Nanobody design against a Micromonosporaceae carrier domain-containing protein

The target is a carrier domain-containing protein from Micromonosporaceae, possibly a single domain of it: MSDQVMALAVARVWREVLGMHHAGPHDGFFDLGGDSLVATKLVARLRKELGIQVSLLTIFENPTIAELVDELQVLDELESDAHA

The starting binder is a nanobody, numbered sequentially rather than by an antibody scheme: QVQLQESGGGLVQAGGSLRLTCALSERISGISTLGWFRQPPGKEREFVASLHVTFGTTHYTDSVKGRFTISRDNAENTLYLQMNSLKTEDTAVYYCAAIPKRSGRIDRRYAYWGQGTQVTVSS

Computed backbone of the complex, before any changes:
Amino acid sequence: MSDQVMALAVARVWREVLGMHHAGPHDGFFDLGGDSLVATKLVARLRKELGIQVSLLTIFENPTIAELVDELQVLDELESDAHA
Amino acid sequence: QVQLQESGGGLVQAGGSLRLTCALSERISGISTLGWFRQPPGKEREFVASLHVTFGTTHYTDSVKGRFTISRDNAENTLYLQMNSLKTEDTAVYYCAAIPKRSGRIDRRYAYWGQGTQVTVSS
């Protein structure tokens, strides 16, 4: 998945889970009213709809769209490098 | 390991313009955020501007808003700082810097730094 496609898809799901369609890439998930339950929904949707393997801890450590996308792009890069 | 090299500094009169360039040794794909900092004479290094690579969002310190523009060239691994309406207070050594993309719980901080380029604004 290209970096731009991933970024758009992650941002869409992130905003939908919070119901915050105008959230910017640097707005905080928990500052906008997210909690552990909503974060669990985010994880579930990222796994199911996008095939992105993330943990709840990943959401807590990367509470903005930009931080989360940066982290997931690193993980995707490492998986691609394993493809000799 | 990303190496950064600034250029474009010099002597300019107040009200003038100058464009700083930062060349990166490797692809920007491993970089989260690019930034410019400056160190005025006798003062600590201070933030000037930043650009998030994926989202293109920019941030500026208040004293440069409307006068400075951070940008990059996707094809050339190059970061720019366009400095207009320069003031004597802008006199400093300017540094480009980068925050790498991170994995796990690593602190988000500028880990790669250039050597700096001198900007001197005369009245």

Every structure and every effect on binding described here is a computed prediction, not a measurement.

The first mutant changes the binder's phenylalanine 55 to methionine in CDR2 and arginine 105 to asparagine in CDR3, and is predicted to be damaging. In the starting design, Phe55 rests on a largely nonpolar patch formed by target Ala7, Pro25, Ile65, Ala66 and Val69, while Arg105 makes a salt bridge with target Glu61. The mutant has no reliable placement on the target. Losing the ring, the charge or both could be responsible, and the starting design remains the incumbent.

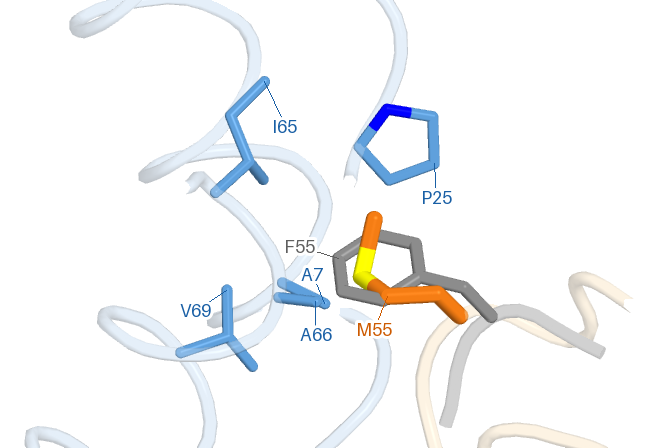
Phenylalanine 55 to methionine beside target Ala7, Pro25, Ile65, Ala66 and Val69, with the old side chain gray, the new one orange and target residues blue. These views use one predicted model apiece and draw its polar contacts as dashes; the discussion ignores those that don't recur across predictions.

Changing arginine 27 to tyrosine, phenylalanine 55 to tyrosine and threonine 57 to serine is predicted to be severely damaging. Arg27, in CDR1, has no lasting contact, but Thr57 in CDR2 lies against target His26 and hydrogen bonds to it. The new binding geometry is uncertain. Tyr55 may bring a hydroxyl into the nonpolar patch, and Ser57 lacks a methyl group that may help with packing.

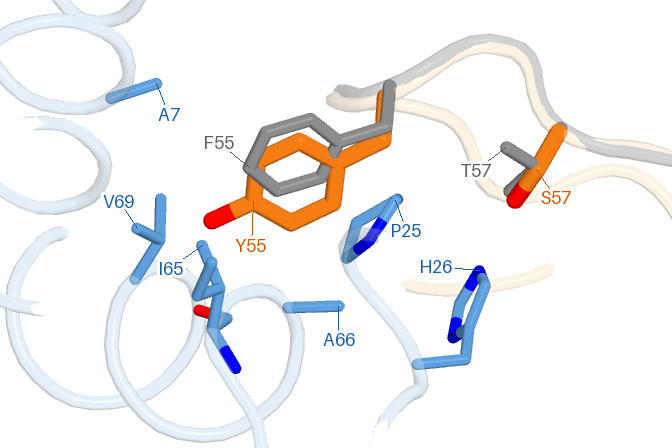
Phenylalanine 55 to tyrosine and threonine 57 to serine, overlaid on the earlier pose near target Pro25, His26 and Ala66.

The next mutant takes threonine 54 to asparagine, serine 103 to asparagine and arginine 105 to tyrosine. It too is predicted to be very damaging. In the incumbent, Thr54 in CDR2 hydrogen bonds to target Gln73, and Ser103 in CDR3 only grazes target Glu71, Val74 and Leu75. Tyrosine cannot reproduce Arg105's salt bridge, but with no dependable model of the complex, no single replacement can be blamed.

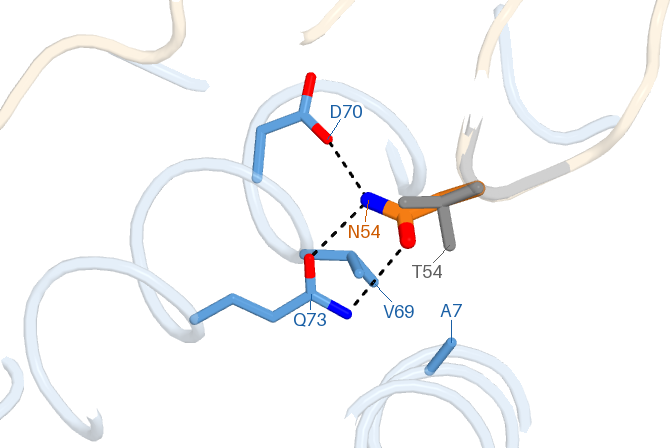
Threonine 54 to asparagine near target Ala7, Val69, Asp70 and Gln73.

Together, threonine 54 to valine, serine 103 to asparagine and arginine 108 to lysine are predicted to be tolerated, with essentially no net change. Val54 keeps threonine's branched shape but gives up the hydrogen bond to target Gln73, and Asn103 makes no lasting contact. In CDR3, Lys108 retains arginine's hydrogen bonds to target Asn62 and the Glu61 backbone, and still lies against target Glu67, though without the salt bridge. Binder Phe55 loses touch with target Ala7. Similar shape and charge may be enough at 54 and 108, but the incumbent stays.

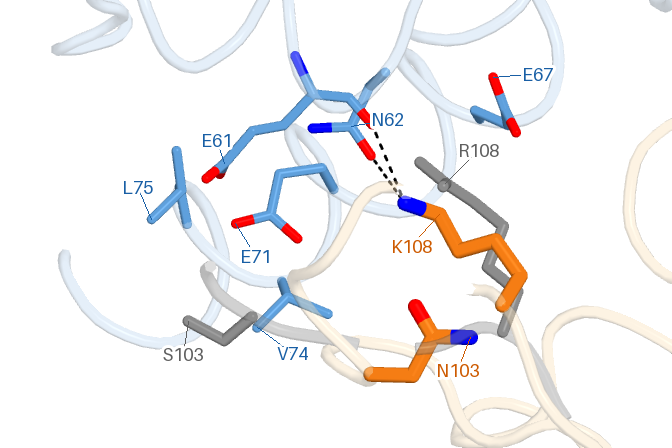
Arginine 108 to lysine and serine 103 to asparagine, with target Glu61, Asn62, Glu67, Glu71, Val74 and Leu75.

Pairing serine 29 to arginine with phenylalanine 55 to methionine is predicted to be advantageous. Ser29 in CDR1 has no stable partner, whereas Arg29 reaches target Asp3 and Glu77 and forms salt bridges with both. Met55 covers less of the nonpolar patch, keeping target Pro25, Ile65 and Ala66. Binder Thr54 gains packing against target Val69 and a backbone hydrogen bond to target Gln4. The added charge pairing is a plausible source of the gain, and methionine evidently can serve at 55 in this setting. Both replacements enter the incumbent.

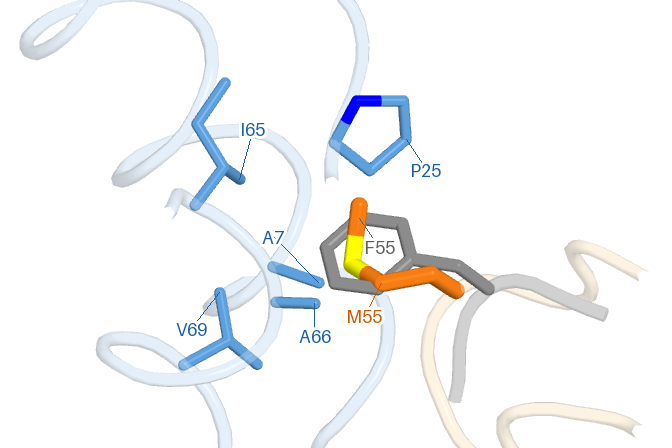
Phenylalanine 55 to methionine among target Ala7, Pro25, Ile65, Ala66 and Val69.

Heavy damage is predicted for arginine 27 to threonine combined with arginine 102 to threonine. Position 27 has no lasting contact before or after. Arg102 in CDR3, originally hydrogen bonded to target Asn62 and the Glu61 backbone, now only brushes target Glu71 and Val74, and Thr102 brushes Glu71 alone. These contacts do not explain the loss, although removing two positive charges may weaken attraction to an acidic target.

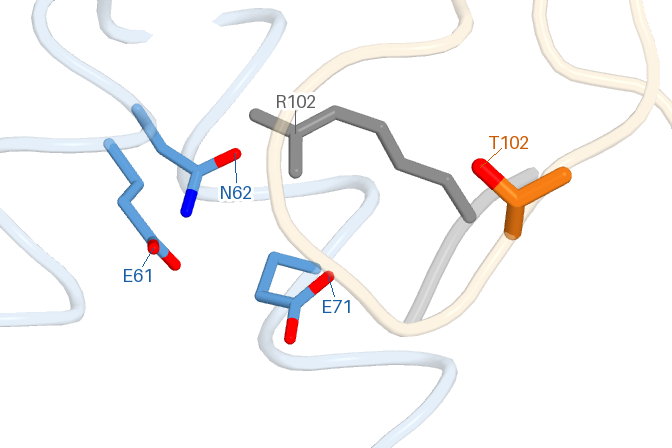
Arginine 102 to threonine, with target Glu61, Asn62 and Glu71.

A mutant with arginine 29 to glycine, threonine 54 to glutamine and glycine 104 to leucine is predicted to be strongly damaging. It cannot be placed with confidence. Gly29 cannot form the salt bridges to target Asp3 and Glu77, and glutamine may be too long for Thr54's place by target Val69 and Gln73. Gly104 in CDR3 hydrogen bonds through its backbone to target Glu71, a close approach that a leucine side chain could obstruct.

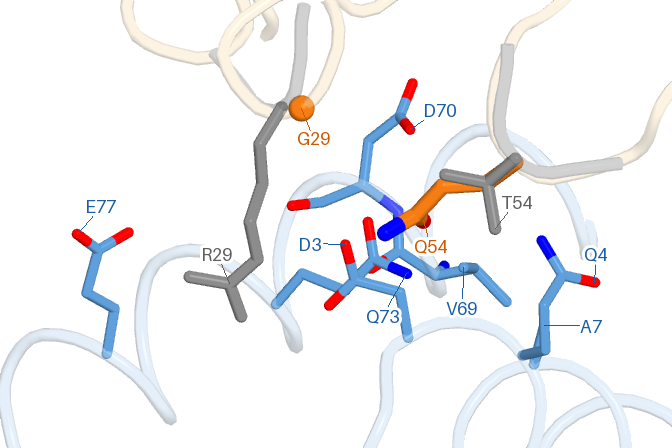
Threonine 54 to glutamine and arginine 29 to glycine, overlaid on the earlier pose near target Asp3, Val69, Gln73 and Glu77.

Serine 32 to lysine, serine 103 to leucine and glycine 104 to aspartate are jointly predicted to be highly damaging. The incumbent's Ser32, in CDR1, hydrogen bonds to target Asp70, while Ser103 makes only glancing contact. No convincing complex emerges. Lysine complements Asp70 in charge but may not fit a serine's space, and Asp104 would put a negative charge beside target Glu71.

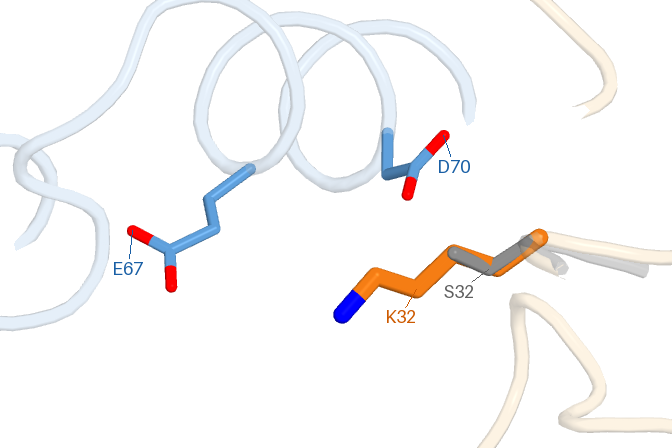
Serine 32 to lysine, overlaid on the earlier pose beside target Glu67 and Asp70.

With arginine 27 to lysine and arginine 102 to asparagine, the prediction is again severely damaging. Lys27 has no steady partner, and Asn102 skims target Glu71 and Val74 just as arginine does, so the contacts offer no explanation. Since position 27 stays positive, the charge at 102 may matter, though a role for Arg27 in shaping its loop is also possible.

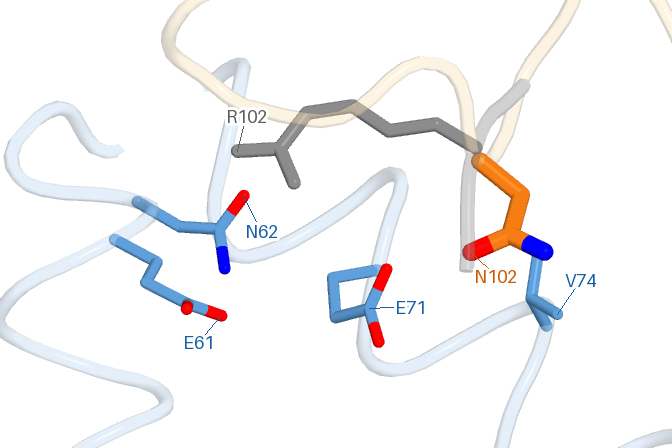
Arginine 102 to asparagine, with target Glu61, Asn62, Glu71 and Val74.

Replacing histidine 52 to aspartate and isoleucine 106 to serine in one mutant is predicted to be very damaging. His52 in CDR2 sits against target His26 and Ala66 and hydrogen bonds to target Asp70, and Ile106 in CDR3 leans on target Glu61. The mutant's position on the target is unresolved. Asp52 would probably repel Asp70, and serine offers little of isoleucine's packing surface.

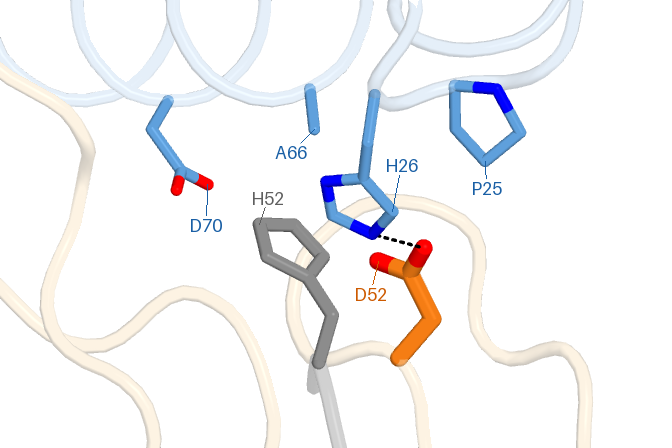
Histidine 52 to aspartate near target Pro25, His26, Ala66 and Asp70.

Arginine 109 to glutamate and alanine 111 to aspartate, both in CDR3, are predicted to be advantageous as a pair. Neither position holds a contact with the target before or after, so the interface does not explain the gain. An effect on the loop's conformation is conceivable, and more positive charge is evidently not always favored. Both replacements are carried into the incumbent.

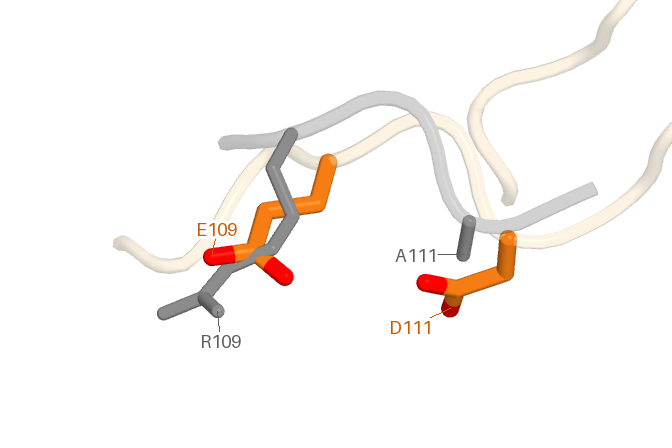
Arginine 109 to glutamate and alanine 111 to aspartate, with no target residue close enough to draw.

The combination of arginine 29 to tyrosine, arginine 102 to methionine and glycine 104 to tyrosine is predicted to be strongly damaging. It removes Arg29's remaining salt bridge, to target Glu77, and the charge at 102 near target Glu71. It also adds a large ring where Gly104's backbone meets Glu71. Any of these could explain why the mutant finds no clear binding arrangement.

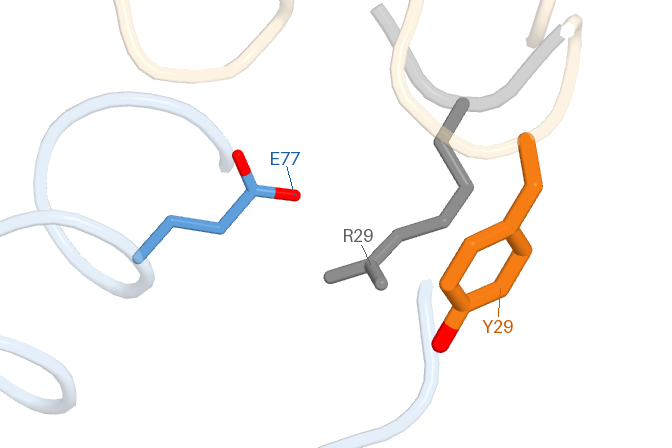
Arginine 29 to tyrosine beside target Glu77.

A CDR3 mutant with arginine 102 to lysine, serine 103 to lysine and arginine 105 to asparagine is predicted to be advantageous. Lys102 keeps the positive charge and the light contact with target Glu71 and Val74. Where Ser103 only grazes the helix, Lys103 lies against target Leu75 and Leu78, presumably using its long hydrocarbon stem. Arg105 by now only skims target Glu61, so there is no salt bridge to lose, and Asn105 skims target Glu71 instead. Binder Lys101 loses its packing against target Val74. The leucine contacts are a likely source of the gain, though not tested alone, and all three replacements join the incumbent.

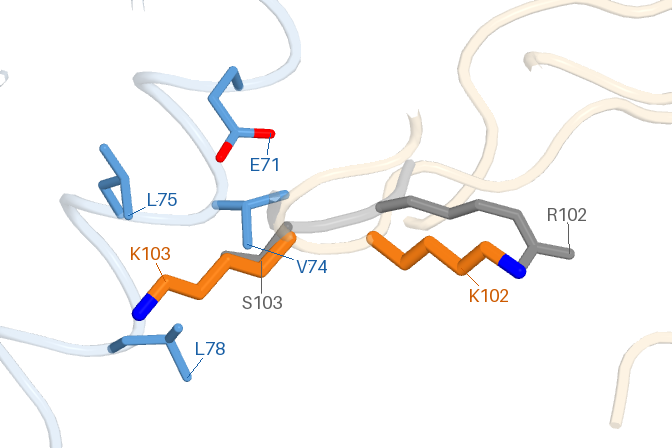
Serine 103 to lysine and arginine 102 to lysine, with target Glu71, Val74, Leu75 and Leu78.

Serine 32 to arginine with lysine 103 to asparagine is predicted to be severely damaging. The model gives no trustworthy complex. Arginine may crowd the site where Ser32 hydrogen bonds to target Asp70, and asparagine is probably too short to reach target Leu75 and Leu78. Asn103 appears in an earlier tolerated mutant, which casts more suspicion on position 32.

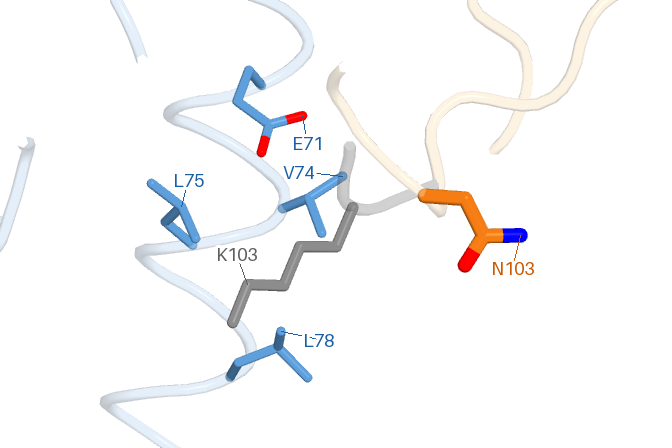
Lysine 103 to asparagine, overlaid on the earlier pose near target Glu71, Val74, Leu75 and Leu78.

For histidine 52 to tyrosine plus isoleucine 106 to glycine, the predicted effect is highly damaging. Tyrosine may be too large for His52's place among target His26, Ala66 and Asp70. Glycine removes the side chain that rests on target Glu61 and could loosen CDR3. The mutant's placement is uncertain, and the two effects cannot be separated.

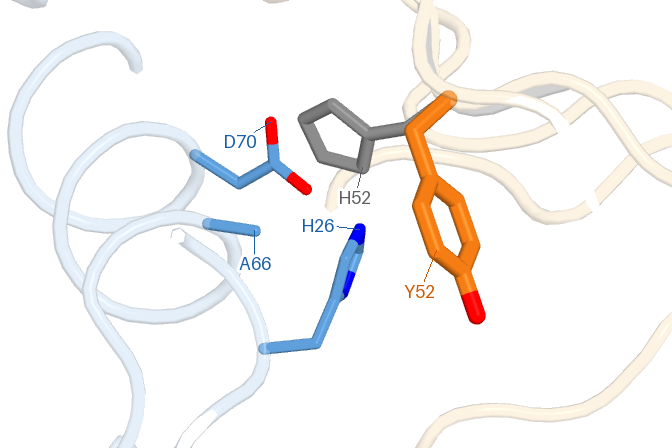
Histidine 52 to tyrosine, overlaid on the earlier pose among target His26, Ala66 and Asp70.

Combining serine 32 to arginine with lysine 102 to arginine is predicted to be very damaging. Again no reliable complex forms in the model. Arg102 merely restores the residue that earlier incumbents carry near target Glu71 and Val74, so Arg32 is the likelier cause. The site beside target Asp70 seems to need a small hydrogen bond donor more than an opposite charge.

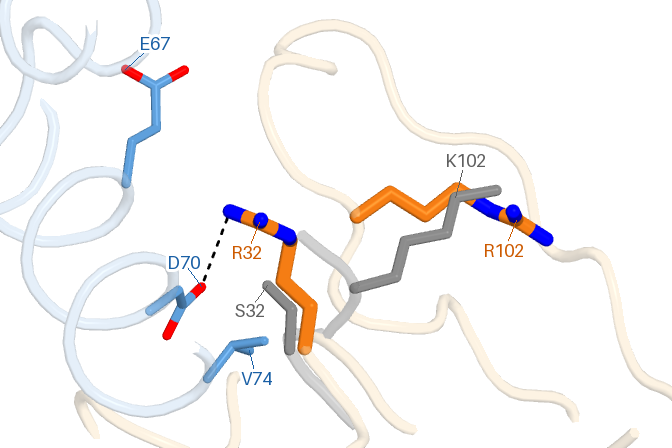
Serine 32 to arginine and lysine 102 to arginine, with target Glu67, Asp70 and Val74.

Threonine 57 to glycine and arginine 108 to glutamine are together predicted to be strongly damaging. Thr57 lies against target Pro25 and His26 and hydrogen bonds to the latter, and glycine has no side chain to offer there. Arg108 ties together target Glu61, Asn62 and Glu67, and glutamine, unlike the tolerated lysine, drops its positive charge. Either loss could leave the mutant without a well-defined binding mode, and the incumbent stands.

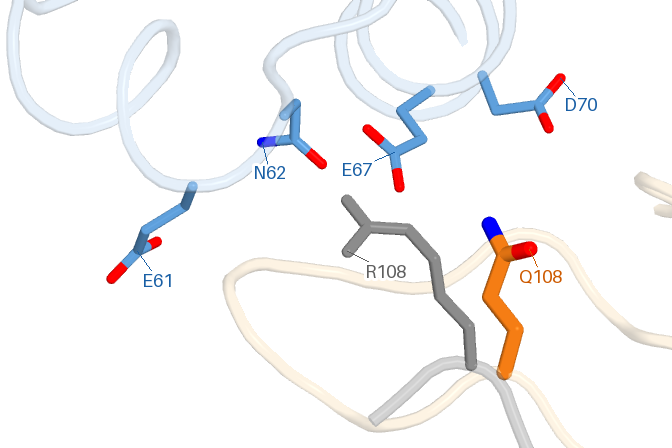
Arginine 108 to glutamine near target Glu61, Asn62, Glu67 and Asp70.

The best design overall carries Arg29, Met55, Lys102, Lys103, Asn105, Glu109 and Asp111. It has a confidently modelled interface and is predicted to be far better than the start: QVQLQESGGGLVQAGGSLRLTCALSERIRGISTLGWFRQPPGKEREFVASLHVTMGTTHYTDSVKGRFTISRDNAENTLYLQMNSLKTEDTAVYYCAAIPKKKGNIDREYDYWGQGTQVTVSS

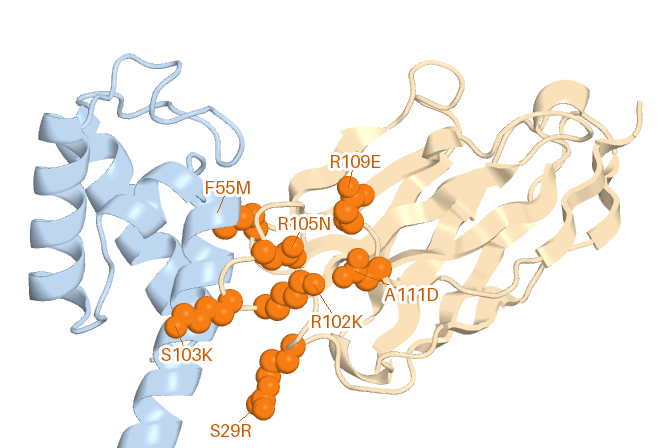
The final complex, with the target pale blue, the binder pale orange and side chains that differ from the start as orange spheres.

The predictions favor a binder that covers the target's nonpolar patches and meets its acidic residues with side chains of suitable size. Target Asp70 takes hydrogen bonds from the binder's small Ser32 and from His52. Around target Pro25, His26, Ala66 and Val69, the models favor a nonpolar methionine or phenylalanine at binder position 55, a compact branched residue at 54 and threonine at 57. In CDR3, Lys101 engages target Asp3, Asp70 and Gln73, Lys103 covers target Leu75 and Leu78, Gly104 lets the backbone reach target Glu71, and Ile106 rests on target Glu61. A long positive side chain is favored at 108, facing target Glu61, Asn62 and Glu67, and apparently at 102. Arg29 and the acidic pair at 109 and 111 arrive with predicted gains, though none is among the final design's firm contacts.

The predictions argue against bulk at binder positions 32, 52 and 104, negative charge facing target Asp70 or Glu71, shrinking 57 or 106, and neutral residues at 102 or 108. Every mutant that replaces Arg27 also fares badly. Because each mutant combines replacements, these preferences remain inferences about individual positions.